Side-chain replacements in an antibody Fv against a clostridial transcriptional regulator

The target was the anaerobic benzoate catabolism transcriptional regulator from Clostridia.

Target sequence: MEYFEILGIIVCEMRKEKKMSRKTLAMETGYSSTQIGRLERGKIKNPAYKMIAEIENVLDINMRSEIENFANKSDDKIAGIYKN

Starting Fv, numbered sequentially along each chain: VH: DVQLQESGPSLVKPSQTLSLTCSVTGDSVSRGFWSWIRKFPGNRLEYMGYVGSDGDKYYNPSLKSRISITRDTSKNQYYLDLNSVTTEDTATYYCANWGLDYWGQGTLVTVSA VL: DIVLTQSPATLSVTPGNSVSLSCRASQSVLYLLHWYQQKSHESPRLLIKYAKTRLSGIPSRFSGSGSGTDFTLSINSVETEDFGMYFCQQRTGDFVTFGGGTKLEIK

The predicted pose of the binder on its target:
């Protein structure tokens, strides 16, 4: 599983955990609902750091911590985002 | 705490529409995501779909052409409509929140002539 | 579609003994795997979320382990109240699927 697919799954789960619609996340981050949907489905293979940072700010999450929590629960390493 | 309760008919004839209501207390259906799940005879669970705010929704592809999940925020209720039922739709129907940590009691719906 | 395969289908155990219930996913679900108990004539009860996190009020004899594709629910020293159906459930994106269940019954 590629890191951008893992990233999309985490964004979707955390957004819904916070009871937030895709439209609301799009409005708060300044992206379109289509872009957010594509990110969540793993269709953006090299998401911009700025996009991820804005999503982190709006969702009030630490993506590094979420990916690290996943890495600690599996043998897979998510090197790209975790190392940056 | 959140509480959910299903209501609706217990018997539906083939080809009719199965319509159920979930009444929610302790939270608002105007926010978050609200699910329908069913359990067939033989203990198989099937996730049917959810409704959320701002037009967010998901329907299980196996039900896509037959299912509609809607909500009424003024009554704090959300609904399941399943069209063109057959005897294979006989199941216990549950409503539940997004996290599936709060479930209704379930209502058995039998589809028979 | 992500298929969750639970094994065994039925597990007979004498109270006081320990058991392990298996759930295997057809592709990785990360840690987004959850465990439910359902007794006769009751609604499903969430026991473990995110593979390992026990919900408040769930006895400590229940524990979850695994990630990716292979997950286990362990019950140490099974009590008579523990008999019933156990389901795993995954949620990755919009897709929510359940395992076929394991029936835990008295031997």
């Amino acid at each position: 599983m590629e890191y951008f697919e893992i990233l999309g799954i985490i964004v979707c789960e955390m957004r819904k955990e916070k009871k937030m619609s895709r439209k609301t996340l799009a409005m708060e981050t300044g992206y379109s609902s289509t872009q957010i949907g594509r990110l969540e489905r793993g269709k953006i293979k090299n998401p911009a750091y700025k996009m991820i940072a804005e999503i982190e700010n709006v969702l009030d999450i630490n993506m590094r911590s979420e990916i690290e929590n996943f890495a600690n629960k599996s043998d897979d390493k998510i090197a790209g985002i975790y190392k940056n | 705490d959140v509480q959910l309760q299903e209501s609706g008919p217990s018997l539906v004839k083939p080809s009719q529409t199965l319509s159920l209501t979930c009444s929610v207390t302790g939270d608002s259906v105007s926010r978050g995501f609200w699910s329908w799940i069913r359990k067939f005879p033989g203990n198989r669970l099937e996730y049917m779909g959810y409704v959320g705010s701002d037009g967010d929704k998901y329907y299980n592809p196996s039900l896509k052409s037959r299912i509609s999940i809607t909500r009424d925020t003024s009554k704090n209720q959300y609904y399941l409509d399943l069209n063109s039922v057959t005897t294979e739709d006989t199941a216990t129907y549950y409503c539940a929140n997004w996290g599936l940590d709060y479930w209704g009691q379930g209502t058995l719906v039998t589809v028979s002539a | 579609d992500i298929v969750l395969t639970q094994s065994p289908a039925t597990l007979s155990v004498t109270p006081g003994n320990s058991v392990s219930l298996s759930c295997r996913a057809s592709q990785s679900v990360l840690y987004l795997l959850h465990w439910y108990q359902q007794k006769s004539h009751e609604s499903p009860r969430l026991l473990i979320k995110y593979a390992k996190t026990r919900l408040s009020g769930i006895p400590s004899r229940f524990s979850g382990s695994g990630s990716g594709t292979d997950f286990t629910l362990s019950i140490n020293s099974v009590e008579t109240e523990d008999f019933g159906m156990y389901f795993c459930q995954q949620r990755t994106g919009d897709f929510v699927t359940f395992g076929g269940g394991t029936k835990l019954e008295i031997k």

All structures were modelled, and every binding outcome is a prediction drawn from them rather than a measurement.

Round 1. With light Phe95Asp in place, predicted binding was stronger than for the starting design. Neither residue at this CDR-L3 position touched the target consistently, so the contacts did not explain the gain. The variant became the incumbent.

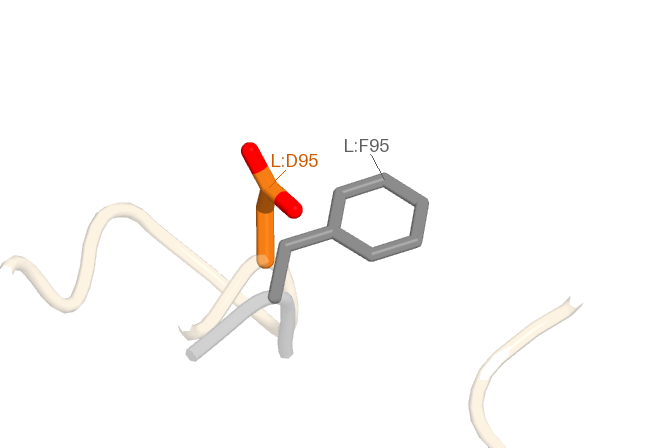
Light Phe95Asp, with no target residue near enough to draw; close-ups show the old side chain in gray, the new in orange and target residues in blue. Dashes in these pictures mark polar contacts in a single prediction; a bond that most other predictions lack is treated as absent in the text.

Round 2. As for heavy Asp56Glu/light Thr92Ile, the binder was predicted to bind better. In CDR-H2, Asp56 had formed a salt bridge with target Arg15 and a hydrogen bond to the backbone of target Arg22. The longer Glu56 kept both and added a salt bridge with Arg22, while losing contact with target Ser21. In CDR-L3, Ile92 lay against target Ile9 as Thr92 had, offering a more hydrophobic surface. Either replacement could have helped, and both were carried forward.

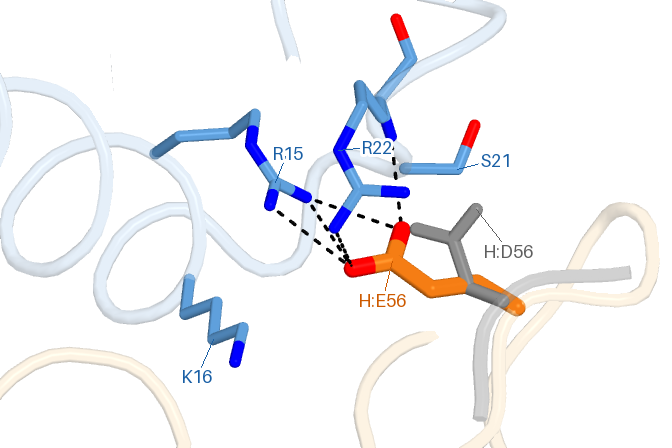
Heavy Asp56Glu with target Arg15, Lys16, Ser21 and Arg22.

Round 3. Light Tyr50Phe made predicted binding weaker. This CDR-L2 tyrosine had hydrogen-bonded to target Glu13 and Glu17, whereas phenylalanine, lacking the hydroxyl, only grazed Glu13. Light Leu30 and Leu32 also lost contact with target Ile9 and Glu13, respectively. The acidic pair apparently needed a hydrogen-bond donor, and the incumbent stood.

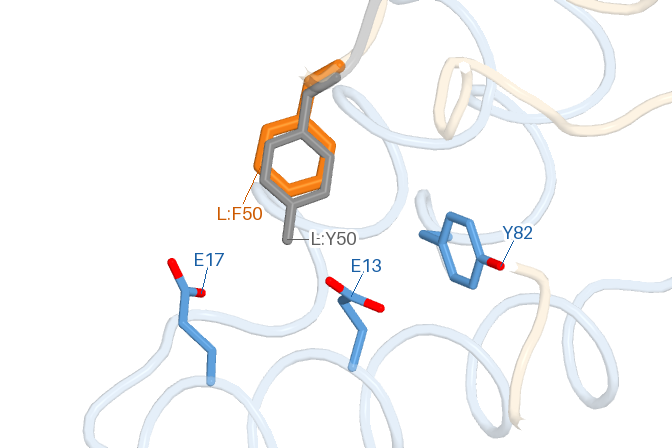
Light Tyr50Phe with target Glu13, Glu17 and Tyr82.

Round 4. With heavy Trp98Lys installed, the model gave a far inferior binder, which was discarded. The CDR-H3 tryptophan had rested on target Glu13, Lys16 and Glu17. The variant could not be placed reliably on the target, so its contacts were unknown. Repulsion from target Lys16 was one possible cause, despite the neighbouring glutamates.

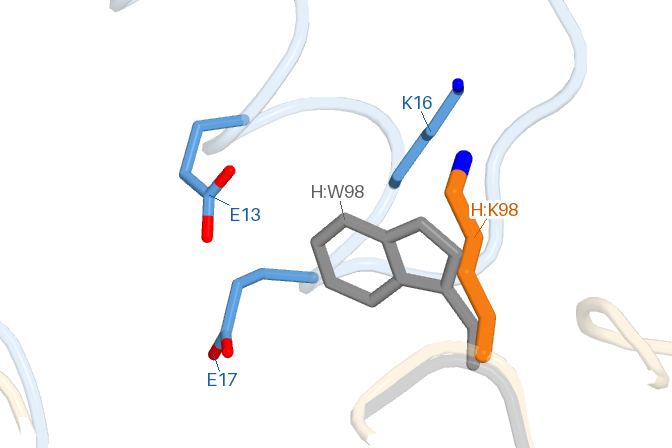
Heavy Trp98Lys, laid onto the earlier design's pose, with target Glu13, Lys16 and Glu17.

Round 5. For the light Tyr50Gly variant, computed affinity declined. Glycine made no lasting contact, giving up both the ring's packing on target Glu13 and the hydrogen bonds to target Glu13 and Glu17. As in round 3, the missing hydroxyl probably mattered, and tyrosine was retained.

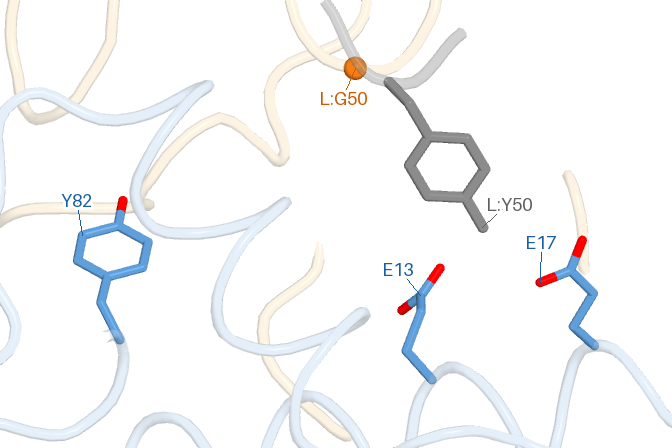
Light Tyr50Gly with target Glu13, Glu17 and Tyr82.

Round 6. The modelled grip of the heavy Glu56Tyr variant loosened. Tyrosine merely brushed target Arg22, and the salt bridges with target Arg15 and Arg22 disappeared. A new backbone hydrogen bond from light Gly93 to target Lys16 did not make up the difference. The two arginines seemed to favor an acidic partner, and Glu56 stayed.

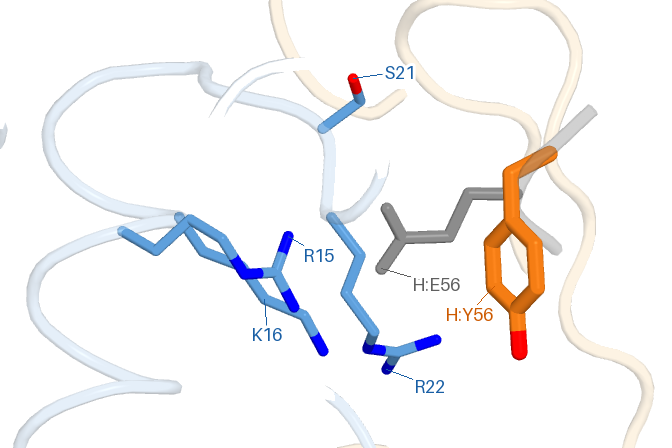
Heavy Glu56Tyr with target Arg15, Lys16, Ser21 and Arg22.

Round 7. With light Asp94Gln in place, predicted binding was weaker than for the incumbent. The CDR-L3 aspartate had formed a salt bridge with target Lys16, while neutral glutamine made only marginal contact with target Lys16 and Arg22. Losing the charge pair was the likely cost, and Asp94 was kept.

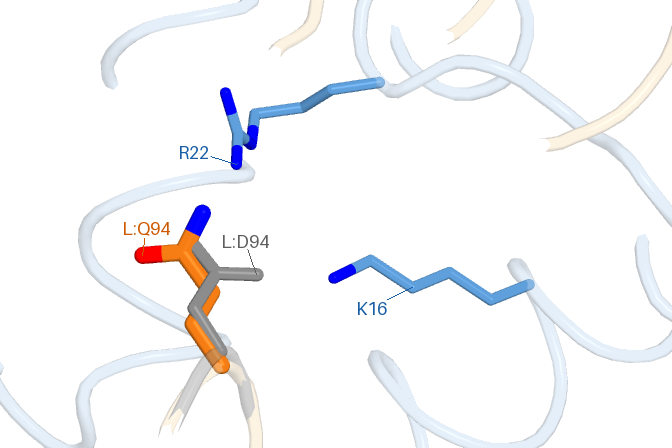
Light Asp94Gln with target Lys16 and Arg22.

Round 8. As for light Leu30Met, the binder was expected to bind about as well as before. In CDR-L1, leucine had covered target Met1, Ile6, Ile9 and Phe70, and methionine reached all but Phe70. This hydrophobic patch appeared to accept another nonpolar side chain of similar size. The incumbent was unchanged.

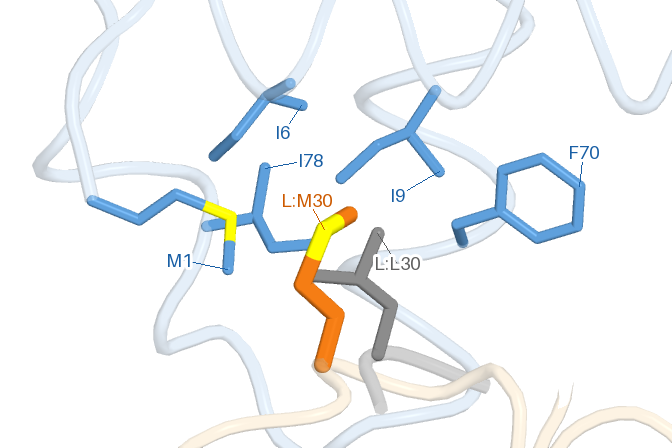
Light Leu30Met with target Met1, Ile6, Ile9, Phe70 and Ile78.

Round 9. Heavy Asp27Tyr/Asp54His made predicted binding much weaker. In CDR-H1, Tyr27 leaned against target Lys19 where Asp27 had formed a salt bridge. In CDR-H2, His54 kept the hydrogen bond to target Ser21 and the contact with target Lys23, but lost the hydrogen bond to target Thr24. Removing two acids from beside target lysines plausibly outweighed the relief of a like-charge approach between heavy Arg31 and target Lys19. The individual effects could not be separated, and both replacements were dropped.

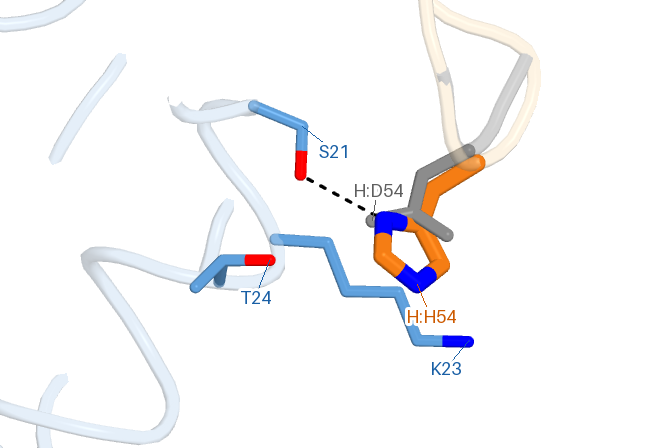
Heavy Asp54His with target Ser21, Lys23 and Thr24.

Round 10. With heavy Tyr50Phe installed, the model gave a roughly equivalent binder. The CDR-H2 tyrosine had hydrogen-bonded to target Lys16, which phenylalanine touched only lightly. Unlike the hydroxyl of light Tyr50, this one seemed dispensable. With no gain, the incumbent remained.

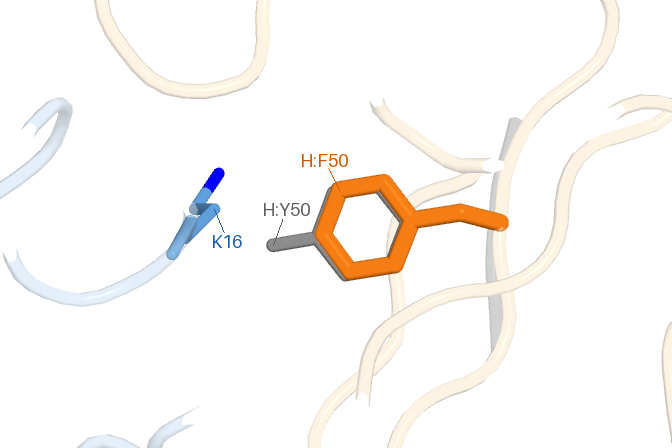
Heavy Tyr50Phe with target Lys16.

Round 11. For the light Tyr31Arg variant, computed affinity improved. Arginine preserved this CDR-L1 position's packing against target Phe70 and added a hydrogen bond between their backbones. Light Leu32 and Tyr50 also came into contact with Phe70. Since no salt bridge appeared, the gain may have come from a closer fit around that ring. The variant became the incumbent.

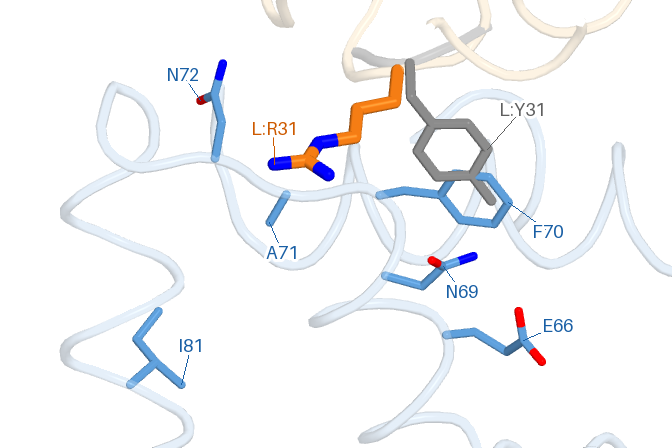
Light Tyr31Arg with target Glu66, Asn69, Phe70, Ala71, Asn72 and Ile81.

Round 12. The modelled grip of the light Leu30Ile variant neither tightened nor loosened appreciably. In the new incumbent, leucine lay on target Met1, Ile6 and Ile9, whereas isoleucine lay on target Ile6 and Phe70. As with methionine, hydrophobic bulk seemed to matter more than exact shape. Leu30 was retained.

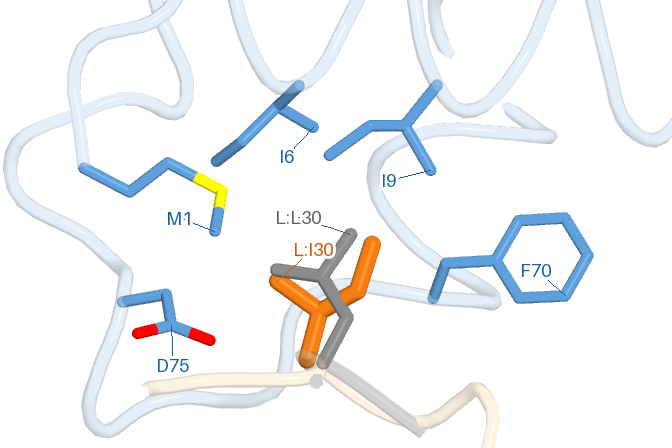
Light Leu30Ile with target Met1, Ile6, Ile9, Phe70 and Asp75.

Round 13. With heavy Glu56Val/light Tyr50Glu in place, predicted binding was weaker than for the incumbent. Val56 lost all regular contact, including the salt bridges with target Arg15 and Arg22. Light Glu50 still touched target Phe70, but traded the hydrogen bonds to target Glu13 and Glu17 for a like charge near Glu13. New hydrogen bonds from heavy Ser53 and light Arg31 to the target backbone did not compensate. Either replacement could have been responsible, and neither was kept.

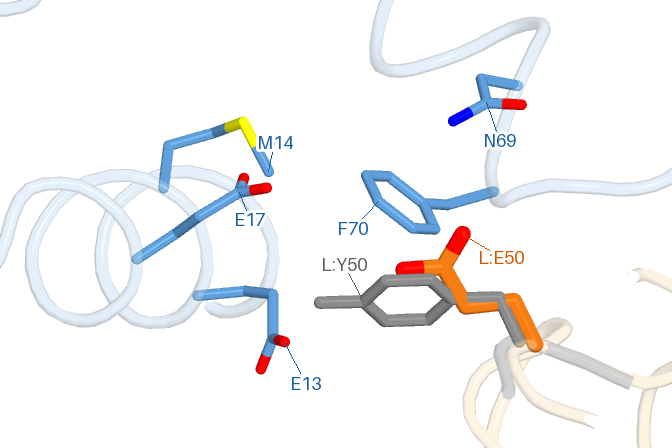
Light Tyr50Glu with target Glu13, Met14, Glu17, Asn69 and Phe70.

Round 14. As for light Leu30Ala, the binder was predicted to bind worse and was set aside. Alanine gave up target Met1, Ile6 and Ile9 and scarcely reached target Phe70. Other contacts lapsed too, including the hydrogen bond from heavy Asp54 to target Thr24. A methyl group was probably too small for a patch that had accepted leucine, methionine and isoleucine.

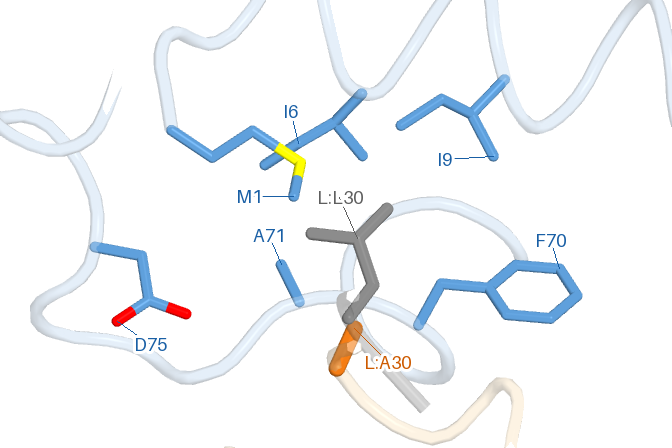
Light Leu30Ala with target Met1, Ile6, Ile9, Phe70, Ala71 and Asp75.

Round 15. Heavy Trp98Glu made little difference to predicted binding and was not adopted. Glutamate kept contact with target Lys16 but not with target Glu13 or Glu17. Lys16 gained a hydrogen bond to the light Gly93 backbone, lost one to heavy Tyr50, and lay near the like charge of light Arg91. The indole ring was thus not essential. The contrast with lysine in round 4 suggested that charge near target Lys16 mattered, although Glu98 formed no salt bridge.

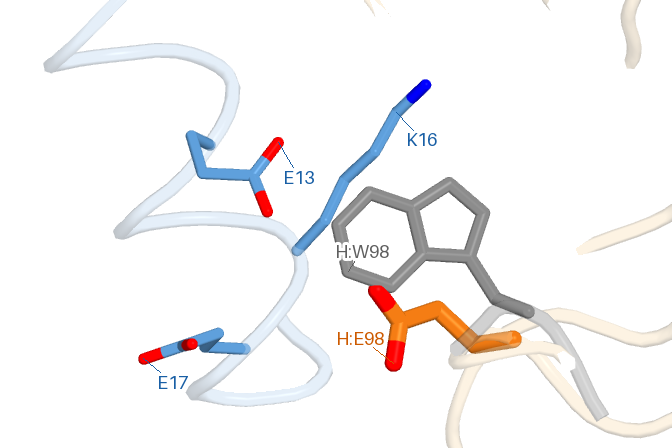
Heavy Trp98Glu with target Glu13, Lys16 and Glu17.

Round 16. With heavy Tyr50Gly installed, the model gave a far inferior binder. Both the hydrogen bond and the packing with target Lys16 vanished. Heavy Phe33 also lost contact with target Lys19 and Met20, as did heavy Arg31 with Lys19. Because phenylalanine had been tolerated, the ring probably mattered as a support for neighbouring binder residues. Tyr50 stayed.

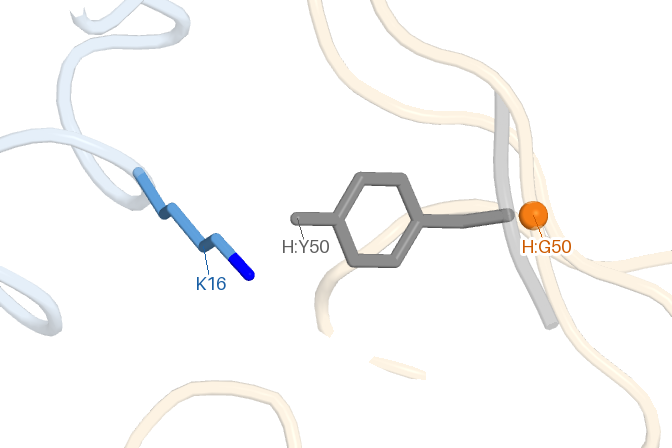
Heavy Tyr50Gly with target Lys16.

Round 17. For the light Ser28Leu/Leu30Asp variant, computed affinity declined sharply. In CDR-L1, Ser28 had grazed target Met1 and Asp75, and Leu28 grazed only Met1. Asp30 kept contact with target Met1 but lost target Ile6 and Ile9, while contacts shifted elsewhere in both chains. A carboxylate on the hydrophobic patch was the likelier cause, although neither replacement was tested alone. Both were rejected.

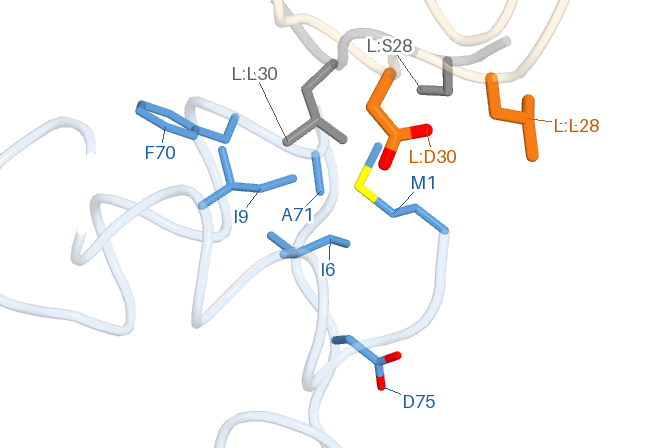
Light Ser28Leu/Leu30Asp with target Met1, Ile6, Ile9, Phe70, Ala71 and Asp75.

The best design was the incumbent from round 11, carrying heavy Asp56Glu and light Tyr31Arg/Thr92Ile/Phe95Asp. Its interface was modelled with confidence, and it was predicted to bind far better than the starting design.

Final Fv: VH: DVQLQESGPSLVKPSQTLSLTCSVTGDSVSRGFWSWIRKFPGNRLEYMGYVGSDGEKYYNPSLKSRISITRDTSKNQYYLDLNSVTTEDTATYYCANWGLDYWGQGTLVTVSA VL: DIVLTQSPATLSVTPGNSVSLSCRASQSVLRLLHWYQQKSHESPRLLIKYAKTRLSGIPSRFSGSGSGTDFTLSINSVETEDFGMYFCQQRIGDDVTFGGGTKLEIK

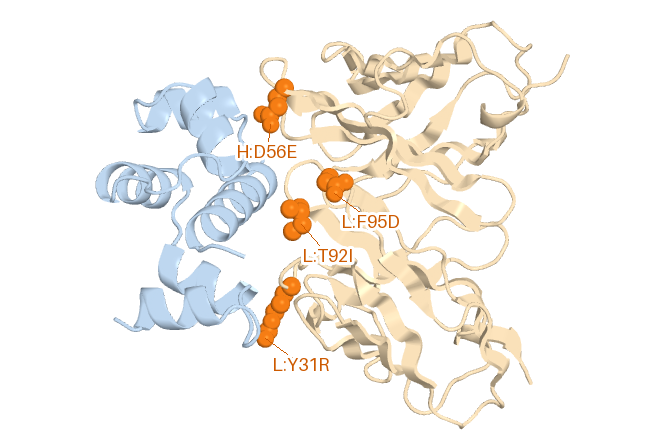
The final complex, with the target in pale blue, the binder in pale orange and side chains that differ from the start as orange spheres.

The predictions favored acidic side chains facing the target's basic residues: heavy Glu56 at Arg15 and Arg22, light Asp94 at Lys16 and, on joint evidence only, heavy Asp27 at Lys19 and heavy Asp54 near Ser21, Lys23 and Thr24. Target Glu13 and Glu17 were best served by the hydroxyl of light Tyr50, with light Arg91, which was never varied, also pairing with Glu13.

The target's hydrophobic patch of Met1, Ile6, Ile9 and Phe70 called for leucine, methionine or isoleucine at light 30, and the best design added light Arg31 against Phe70 and light Ile92 against Ile9. Heavy 50 needed an aromatic ring, with or without a hydroxyl, and heavy 98 accepted tryptophan or glutamate. Light Asp95 was favored without any direct contact. The predictions argued against neutralizing the interface acids, placing lysine at heavy 98, reducing either Tyr50 to glycine, removing the light Tyr50 hydroxyl, and putting a small or, probably, an acidic side chain at light 30.